# Substitutions in a minibinder for an aphid RNA methyltransferase

The target is a small RNA 2'-O-methyltransferase from aphids (Aphididae), possibly just one domain of it. Its site combines a helical surface, a strand and the loops between them. All structures and binding effects here are computed, and none comes from an experiment.

Target sequence: MQRYMAVQEILEHPIWNGSIKKVVDFGCAELGMFKCIKPVPGLNNIMLVDIDFSLLDLNQTKVLPTNYDHLSMSERKEPLTVDIYNGSIADLDDRMLGVDAVICVELIEHLHSDVLNAVPHTVFEFIRPALALFTTPNVEFNILFPNFHTEFRHDDHKFEWTRKQLKDWARKITSCYPDYAVQFDGIGAAPYGGEKLGCCSQMAIFYRKDMKTSPAKPIVNYLCNYFKLNS

Starting minibinder, 86 residues: MLEELEKSLKEIEEEIKALKKAKKENKPVKAKHLRIIWPPGSSHVLFAPGEESDKPLNKESIDRRLKLLNAVKKLVEKSIEKEKKK

Predicted complex (target, then binder):
Amino acid sequence: MQRYMAVQEILEHPIWNGSIKKVVDFGCAELGMFKCIKPVPGLNNIMLVDIDFSLLDLNQTKVLPTNYDHLSMSERKEPLTVDIYNGSIADLDDRMLGVDAVICVELIEHLHSDVLNAVPHTVFEFIRPALALFTTPNVEFNILFPNFHTEFRHDDHKFEWTRKQLKDWARKITSCYPDYAVQFDGIGAAPYGGEKLGCCSQMAIFYRKDMKTSPAKPIVNYLCNYFKLNS
Amino acid sequence: MLEELEKSLKEIEEEIKALKKAKKENKPVKAKHLRIIWPPGSSHVLFAPGEESDKPLNKESIDRRLKLLNAVKKLVEKSIEKEKKK
């Protein structure tokens, strides 16, 4: 949830002035991102893409508007089209042409190396969005979890990166696609005493250099949900 | 708006009919991508048929798709009724 709200805040940044209309969520899974971004005004197309057909099949009813969604619909000037596709971020799919923002939340750590290596070309040469957002775990944060015994947080992660590793990956991309700049942020603050380890998740924010200012603004860093007290 | 709602209903009914036939005849049917439209300034929903994918549907997926389509059908039918009373 914290990661989805961070994406929503960036999409709602006034700098866009309505220029972000078409968005793709690669690795949409149970459609958690859709829940957070469907009320963003100015969007006219949300594309939800996942390789896991079964997840899409089980969750597809979530694209139907609820009674609460009708409030945001009254503010729209254009129809919102919601599309669900079974596909990979490695696919050069013509349906992605014209996308303004690419969202990859907690996706890249699941990708085999051949798919991961295809990501820069798909996103920055084929799609060429105004905005591309990537989040992934910060492995440096893992020592804050009590009784952490595994190499990674989840069995299905192929890697988890340090903050330096994400920055190195992102800066290699901007060196290959020099019309893009990148900025970094964190999501999910550490409990007191752990601040040096960064946040629970890390974000790379890619945007076109011809923008006068970065679309990123400081994300309010609430305590990582794992450490939230129930009293 | 009524014309768009009636087109949606026709598309839903055609897909329901095709899925029921495939299930009855135990024949493969390919999954279709889903497209839902939220029109501005209304409580309505519109349906447009998606493109076929390469993935065949199993029986459970056909049943889930039919459940989805019947839910959308009810919403569209209610919306058509409202529009006819304006």

Each step makes substitutions in the parent sequence, the best binder so far, and they are carried forward only if the variant beats it. Residues belong to the binder unless marked as the target's.

## Step 1

Q: R35 lies against target T81 and forms a salt bridge with target D83. Helical R64 touches target D57 and L58, pairing with the aspartate. What follows from R to Y at position 35 and R to K at position 64?

A: The pair is predicted to be very harmful, and no reliable binding pose emerges. Tyrosine cannot supply the positive charge, and lysine may not reproduce arginine's reach. Either could be responsible.

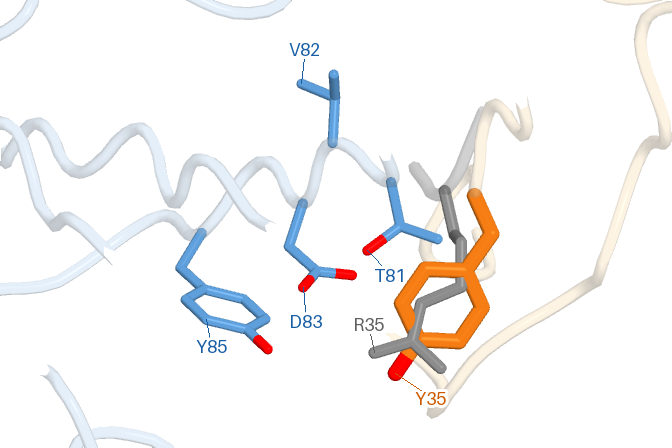
R to Y at position 35 near target T81, V82, D83 and Y85, with the old side chain gray, the new one orange and target residues blue. Dashes in these pictures mark polar contacts in a single prediction; the text counts only contacts that most of the models share.

## Step 2

Q: L34 touches target I84 and hydrogen-bonds to its backbone. I36 bonds likewise to target V82 and covers target V63 and L64, while I37 only grazes the target strand. How does the binder fare with L to H at position 34 and I to L at positions 36 and 37?

A: It is far inferior by the score, with no dependable placement on the target. A polar histidine and the loss of two strand-favoring, beta-branched residues may unsettle the strand pairing.

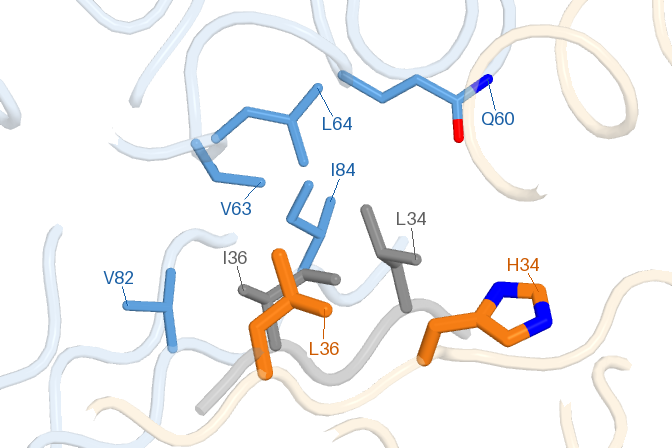
I to L at position 36 and L to H at position 34, with target V63, L64, V82 and I84.

## Step 3

Q: V45 rests on target P65, and E51 forms a salt bridge with target R95. What is the effect of V to W at position 45 and E to Y at position 51?

A: They are expected to hurt badly. W45 reaches target V63, L64, P65 and D69, and Y51 lies against target R95. However, the binder shifts, and G50 replaces L34 as backbone partner of target I84. The added bulk may push the binder out of place.

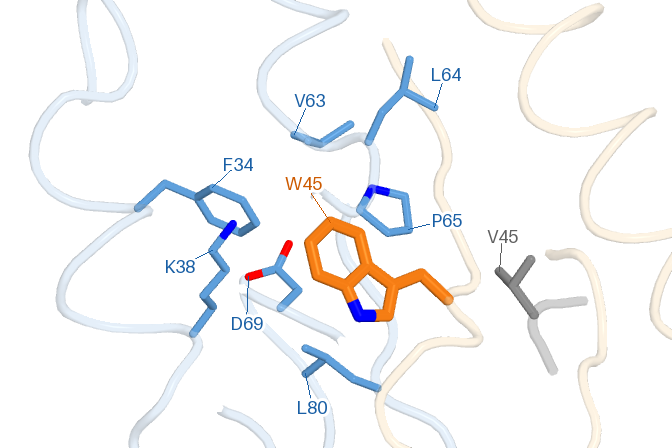
V to W at position 45 near target V63, L64, P65 and D69, with the old binder overlaid on the new pose.

## Step 4

Q: I36 covers target V63 and L64, L57 touches target F53, and R65 hydrogen-bonds to target Q60. What happens with I to T at position 36, L to F at position 57 and R to E at position 65?

A: The variant is predicted to bind much more weakly. F57 and E65 keep their partners, but E65 brings negative charge near target D57. T36 retains only its backbone bond, and L34 releases target I84. Lost hydrophobic contact and repulsion probably both contribute.

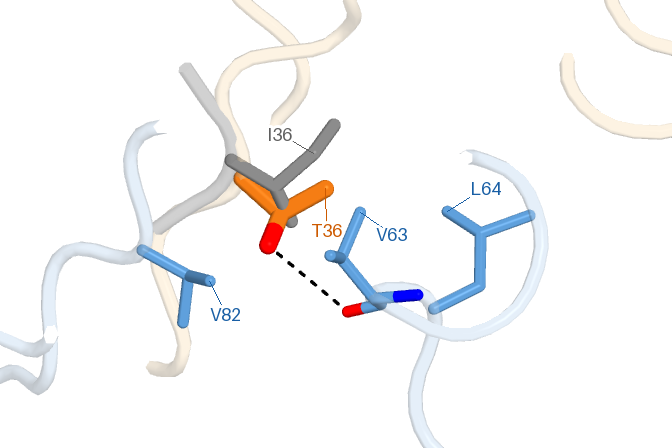
I to T at position 36, with target V63, L64 and V82.

## Step 5

Q: W38 sits among target F34, K38, P65, D69, M73 and L80, bonding to the backbones of target V63 and L80. P40 lies along the target loop from R76 to P79. How do W to E at position 38 and P to E at position 40 compare?

A: The result is inferior by the score. E38 gains salt bridges with target K38 and R76 but loses most of the ring's contacts, and E40 touches only target K77 and E78. Charge pairing apparently cannot make up for the lost packing.

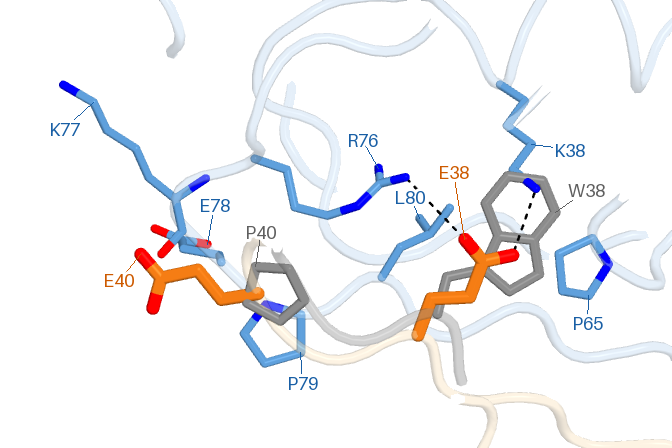
W to E at position 38 and P to E at position 40, with target K38, P65 and R76 to L80.

## Step 6

Q: R35 and E51 pair with target D83 and R95, respectively, and L68 lies on target Q60, T61 and L64. What comes of R to M at position 35, E to D at position 51 and L to K at position 68?

A: Together they are predicted to be severely harmful, leaving the pose uncertain. Removing one salt-bridge partner, shortening another and placing charge against a target leucine are all plausible causes.

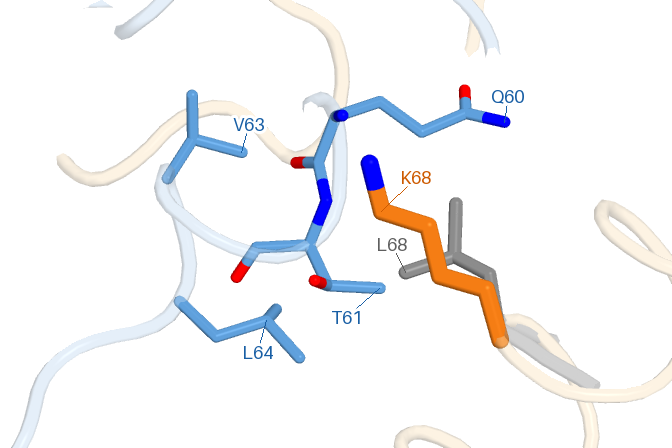
L to K at position 68, overlaid on the earlier pose, with target Q60, T61, V63 and L64.

## Step 7

Q: H44 only brushes target M73, while R65 hydrogen-bonds to target Q60. What do H to D at position 44 and R to K at position 65 do?

A: They are expected to hurt. D44 stays marginal, and K65 scarcely reaches target Q60, although K55 gains a hydrogen bond to target N86. Losing the bond at position 65 may matter even with its charge preserved.

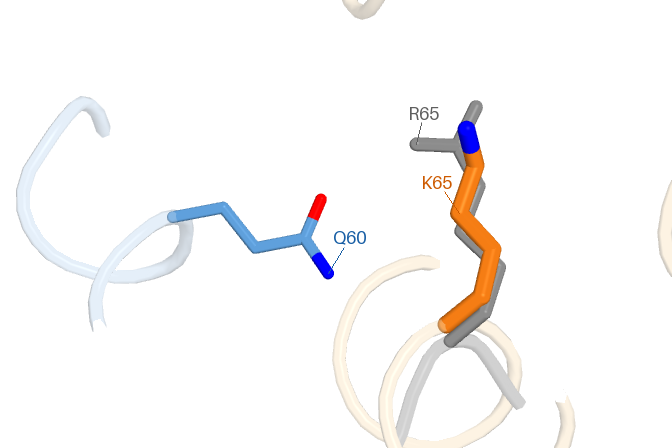
R to K at position 65, with target Q60.

## Step 8

Q: I36 covers target V63 and L64, and R64 pairs with target D57. What is predicted for I to N at position 36 and R to M at position 64?

A: Binding is predicted to be far weaker, and no convincing pose is found. Asparagine is a poor match for a hydrophobic patch, and methionine cannot form a salt bridge, so both are suspects.

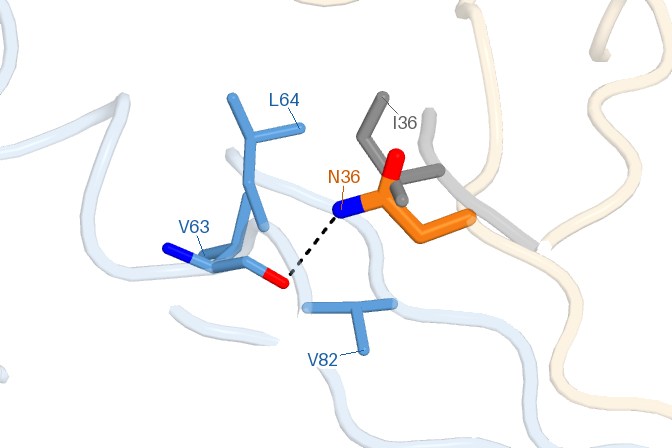
I to N at position 36, with target V63, L64 and V82.

## Step 9

Q: R35 pairs with target D83, and R65 bonds to target Q60. What about R to Y at position 35 with R to V at position 65?

A: This combination is expected to hurt greatly, and the binder's placement is unresolved. Every replacement of R35 so far shares that result, suggesting its salt bridge matters, though it never changes alone.

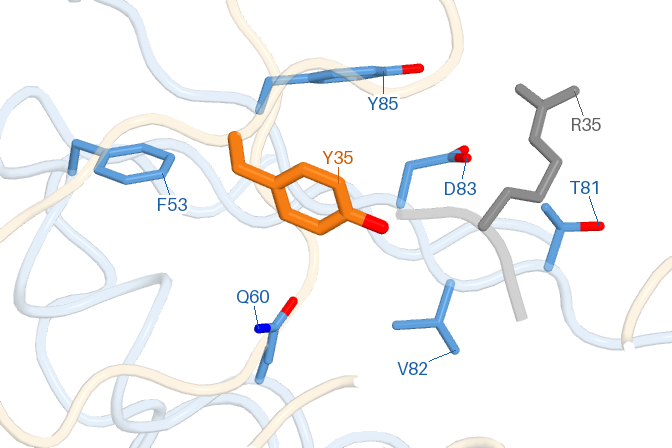
R to Y at position 35, overlaid on the earlier pose, with target T81, V82, D83 and Y85.

## Step 10

Q: P40 lines the target loop from R76 to P79, and L68 touches target Q60, T61 and L64. How does the binder respond to P to Y at position 40 and L to S at position 68?

A: It is far inferior by the score. Y40 keeps the loop contacts, but S68 reaches only target Q60. L34 also loses target I84, and W38 its bond to target V63. Serine is probably too small and polar here, although losing proline's rigidity could contribute.

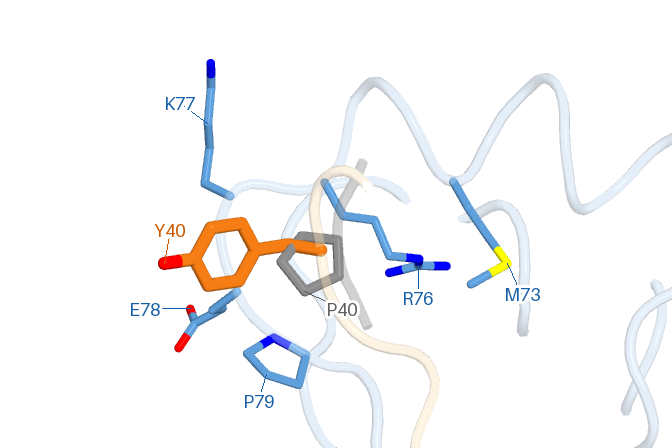
P to Y at position 40, with target M73 and R76 to P79.

## Step 11

Q: S42 grazes target H70 and M73, while R64 touches target D57 and L58. What follows from S to D at position 42 and R to Q at position 64?

A: The variant is predicted to bind more weakly. D42 remains peripheral. Q64 still touches target D57 but loses the salt bridge and the contact with target L58, a likely source of the decline.

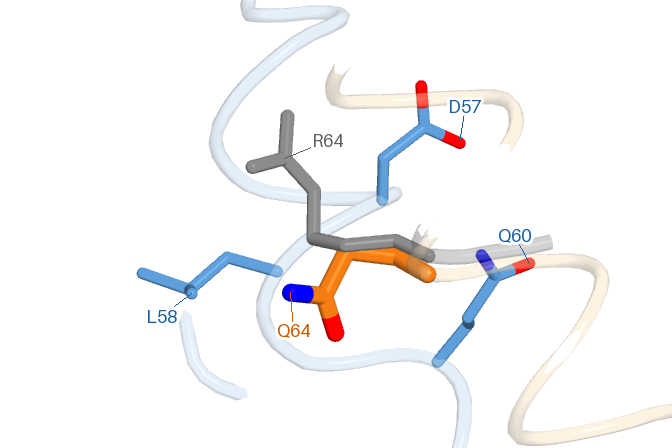
R to Q at position 64, with target D57, L58 and Q60.

## Step 12

Q: P28 has no consistent target contact, and S42 grazes target H70 and M73. What is the effect of P to K at position 28 and S to T at position 42?

A: The pair is predicted to be helpful and enters the parent sequence. K28 makes no lasting contact either, and T42 only skims target H70, so the contacts do not explain the gain.

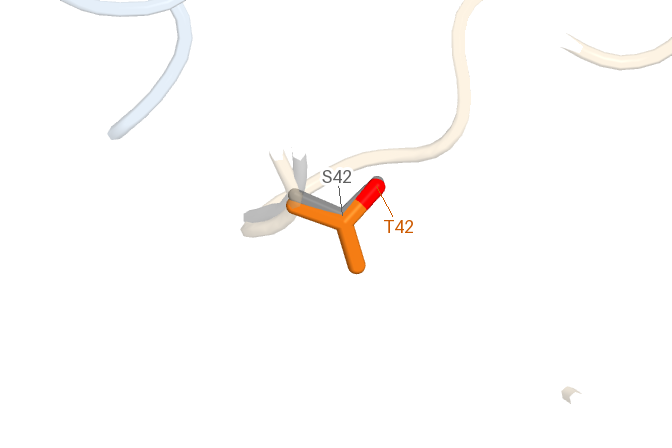
S to T at position 42, with no target residue near enough to draw.

## Step 13

Q: L34 holds target I84 through both backbone and side chain, and R64 pairs with target D57. What happens with L to F at position 34 and R to H at position 64?

A: They are predicted to be harmful. F34 loses the backbone bond and makes only glancing contacts. H64 touches target D57 and L58 without a salt bridge. The ring at 34 may fit poorly, and histidine probably lacks the charge needed at 64.

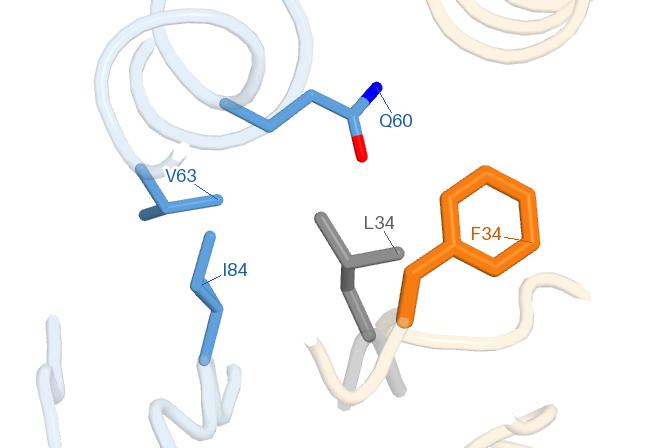
L to F at position 34, with target Q60, V63 and I84.

## Step 14

Q: S43 touches target H70, while helical A71 has no regular target contact. How do S to D at position 43 and A to M at position 71 fare?

A: The variant is superior by the score and becomes the parent sequence, despite losing the salt bridge between E51 and target R95. D43 still touches target H70, and M71 reaches target T61 and L64. The longer hydrophobic side chain plausibly helps, though its effect is not isolated.

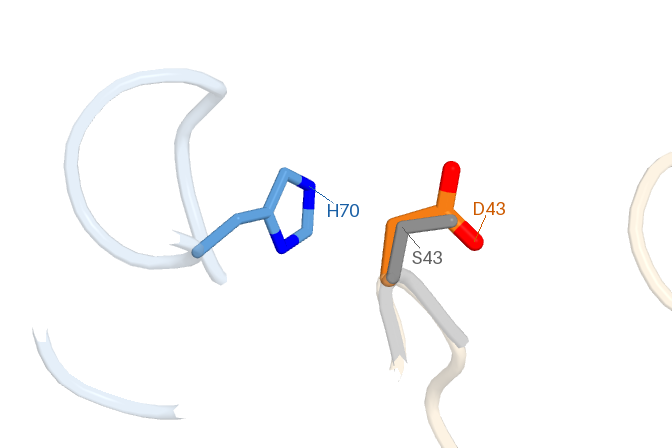
S to D at position 43, with target H70.

## Step 15

Q: L34 holds target I84, P39 brushes target M73 and P79, and L68 lies on target Q60, T61 and L64. What comes of L to I at position 34, P to I at position 39 and L to F at position 68?

A: The variant is predicted to bind more tightly, and all three substitutions are kept. I34 preserves its hold on target I84 and adds target Q60, while I39 stays marginal. F68 adds target V63, and W38 gains packing against target V63 and V82. Fuller hydrophobic packing is a likely reason, though no single substitution can take the credit.

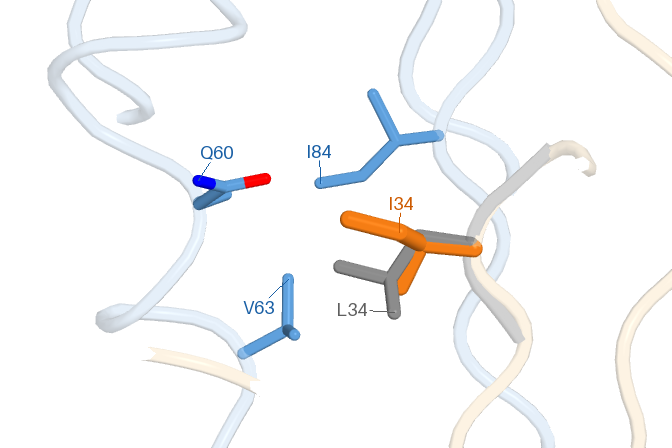
L to I at position 34, with target Q60, V63 and I84.

## What the predictions favor

The best design combines steps 12, 14 and 15. It is far superior to the start by the score, and its interface is predicted with confidence.

Final sequence: MLEELEKSLKEIEEEIKALKKAKKENKKVKAKHIRIIWIPGTDHVLFAPGEESDKPLNKESIDRRLKFLNMVKKLVEKSIEKEKKK

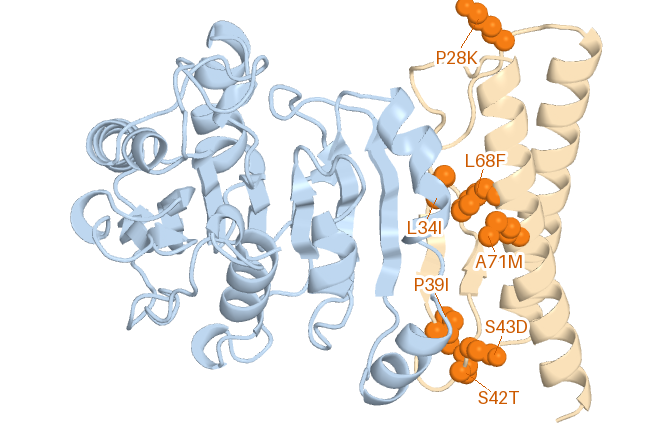
The final complex, with the target pale blue, the binder pale orange and side chains that differ from the start as orange spheres.

The predictions favor a binder whose backbone at positions 34, 36 and 38 pairs with target I84, V82 and L80. The preferred side chains are aliphatic at 34, isoleucine at 36 and tryptophan at 38, with proline at 40 against the target loop. On the binder helix, large hydrophobic residues such as F68 and M71 suit the patch around target T61 and L64. Arginines at 35, 64 and 65 serve target D83, D57 and Q60, respectively.

Because substitutions always come in groups, these preferences are inferences. They argue against replacing those arginines, even with lysine at 64 or 65, and against polar or charged residues at 36, 38 or 68. They also discourage rings at 34, bulk at 45 and negative charge near target D57.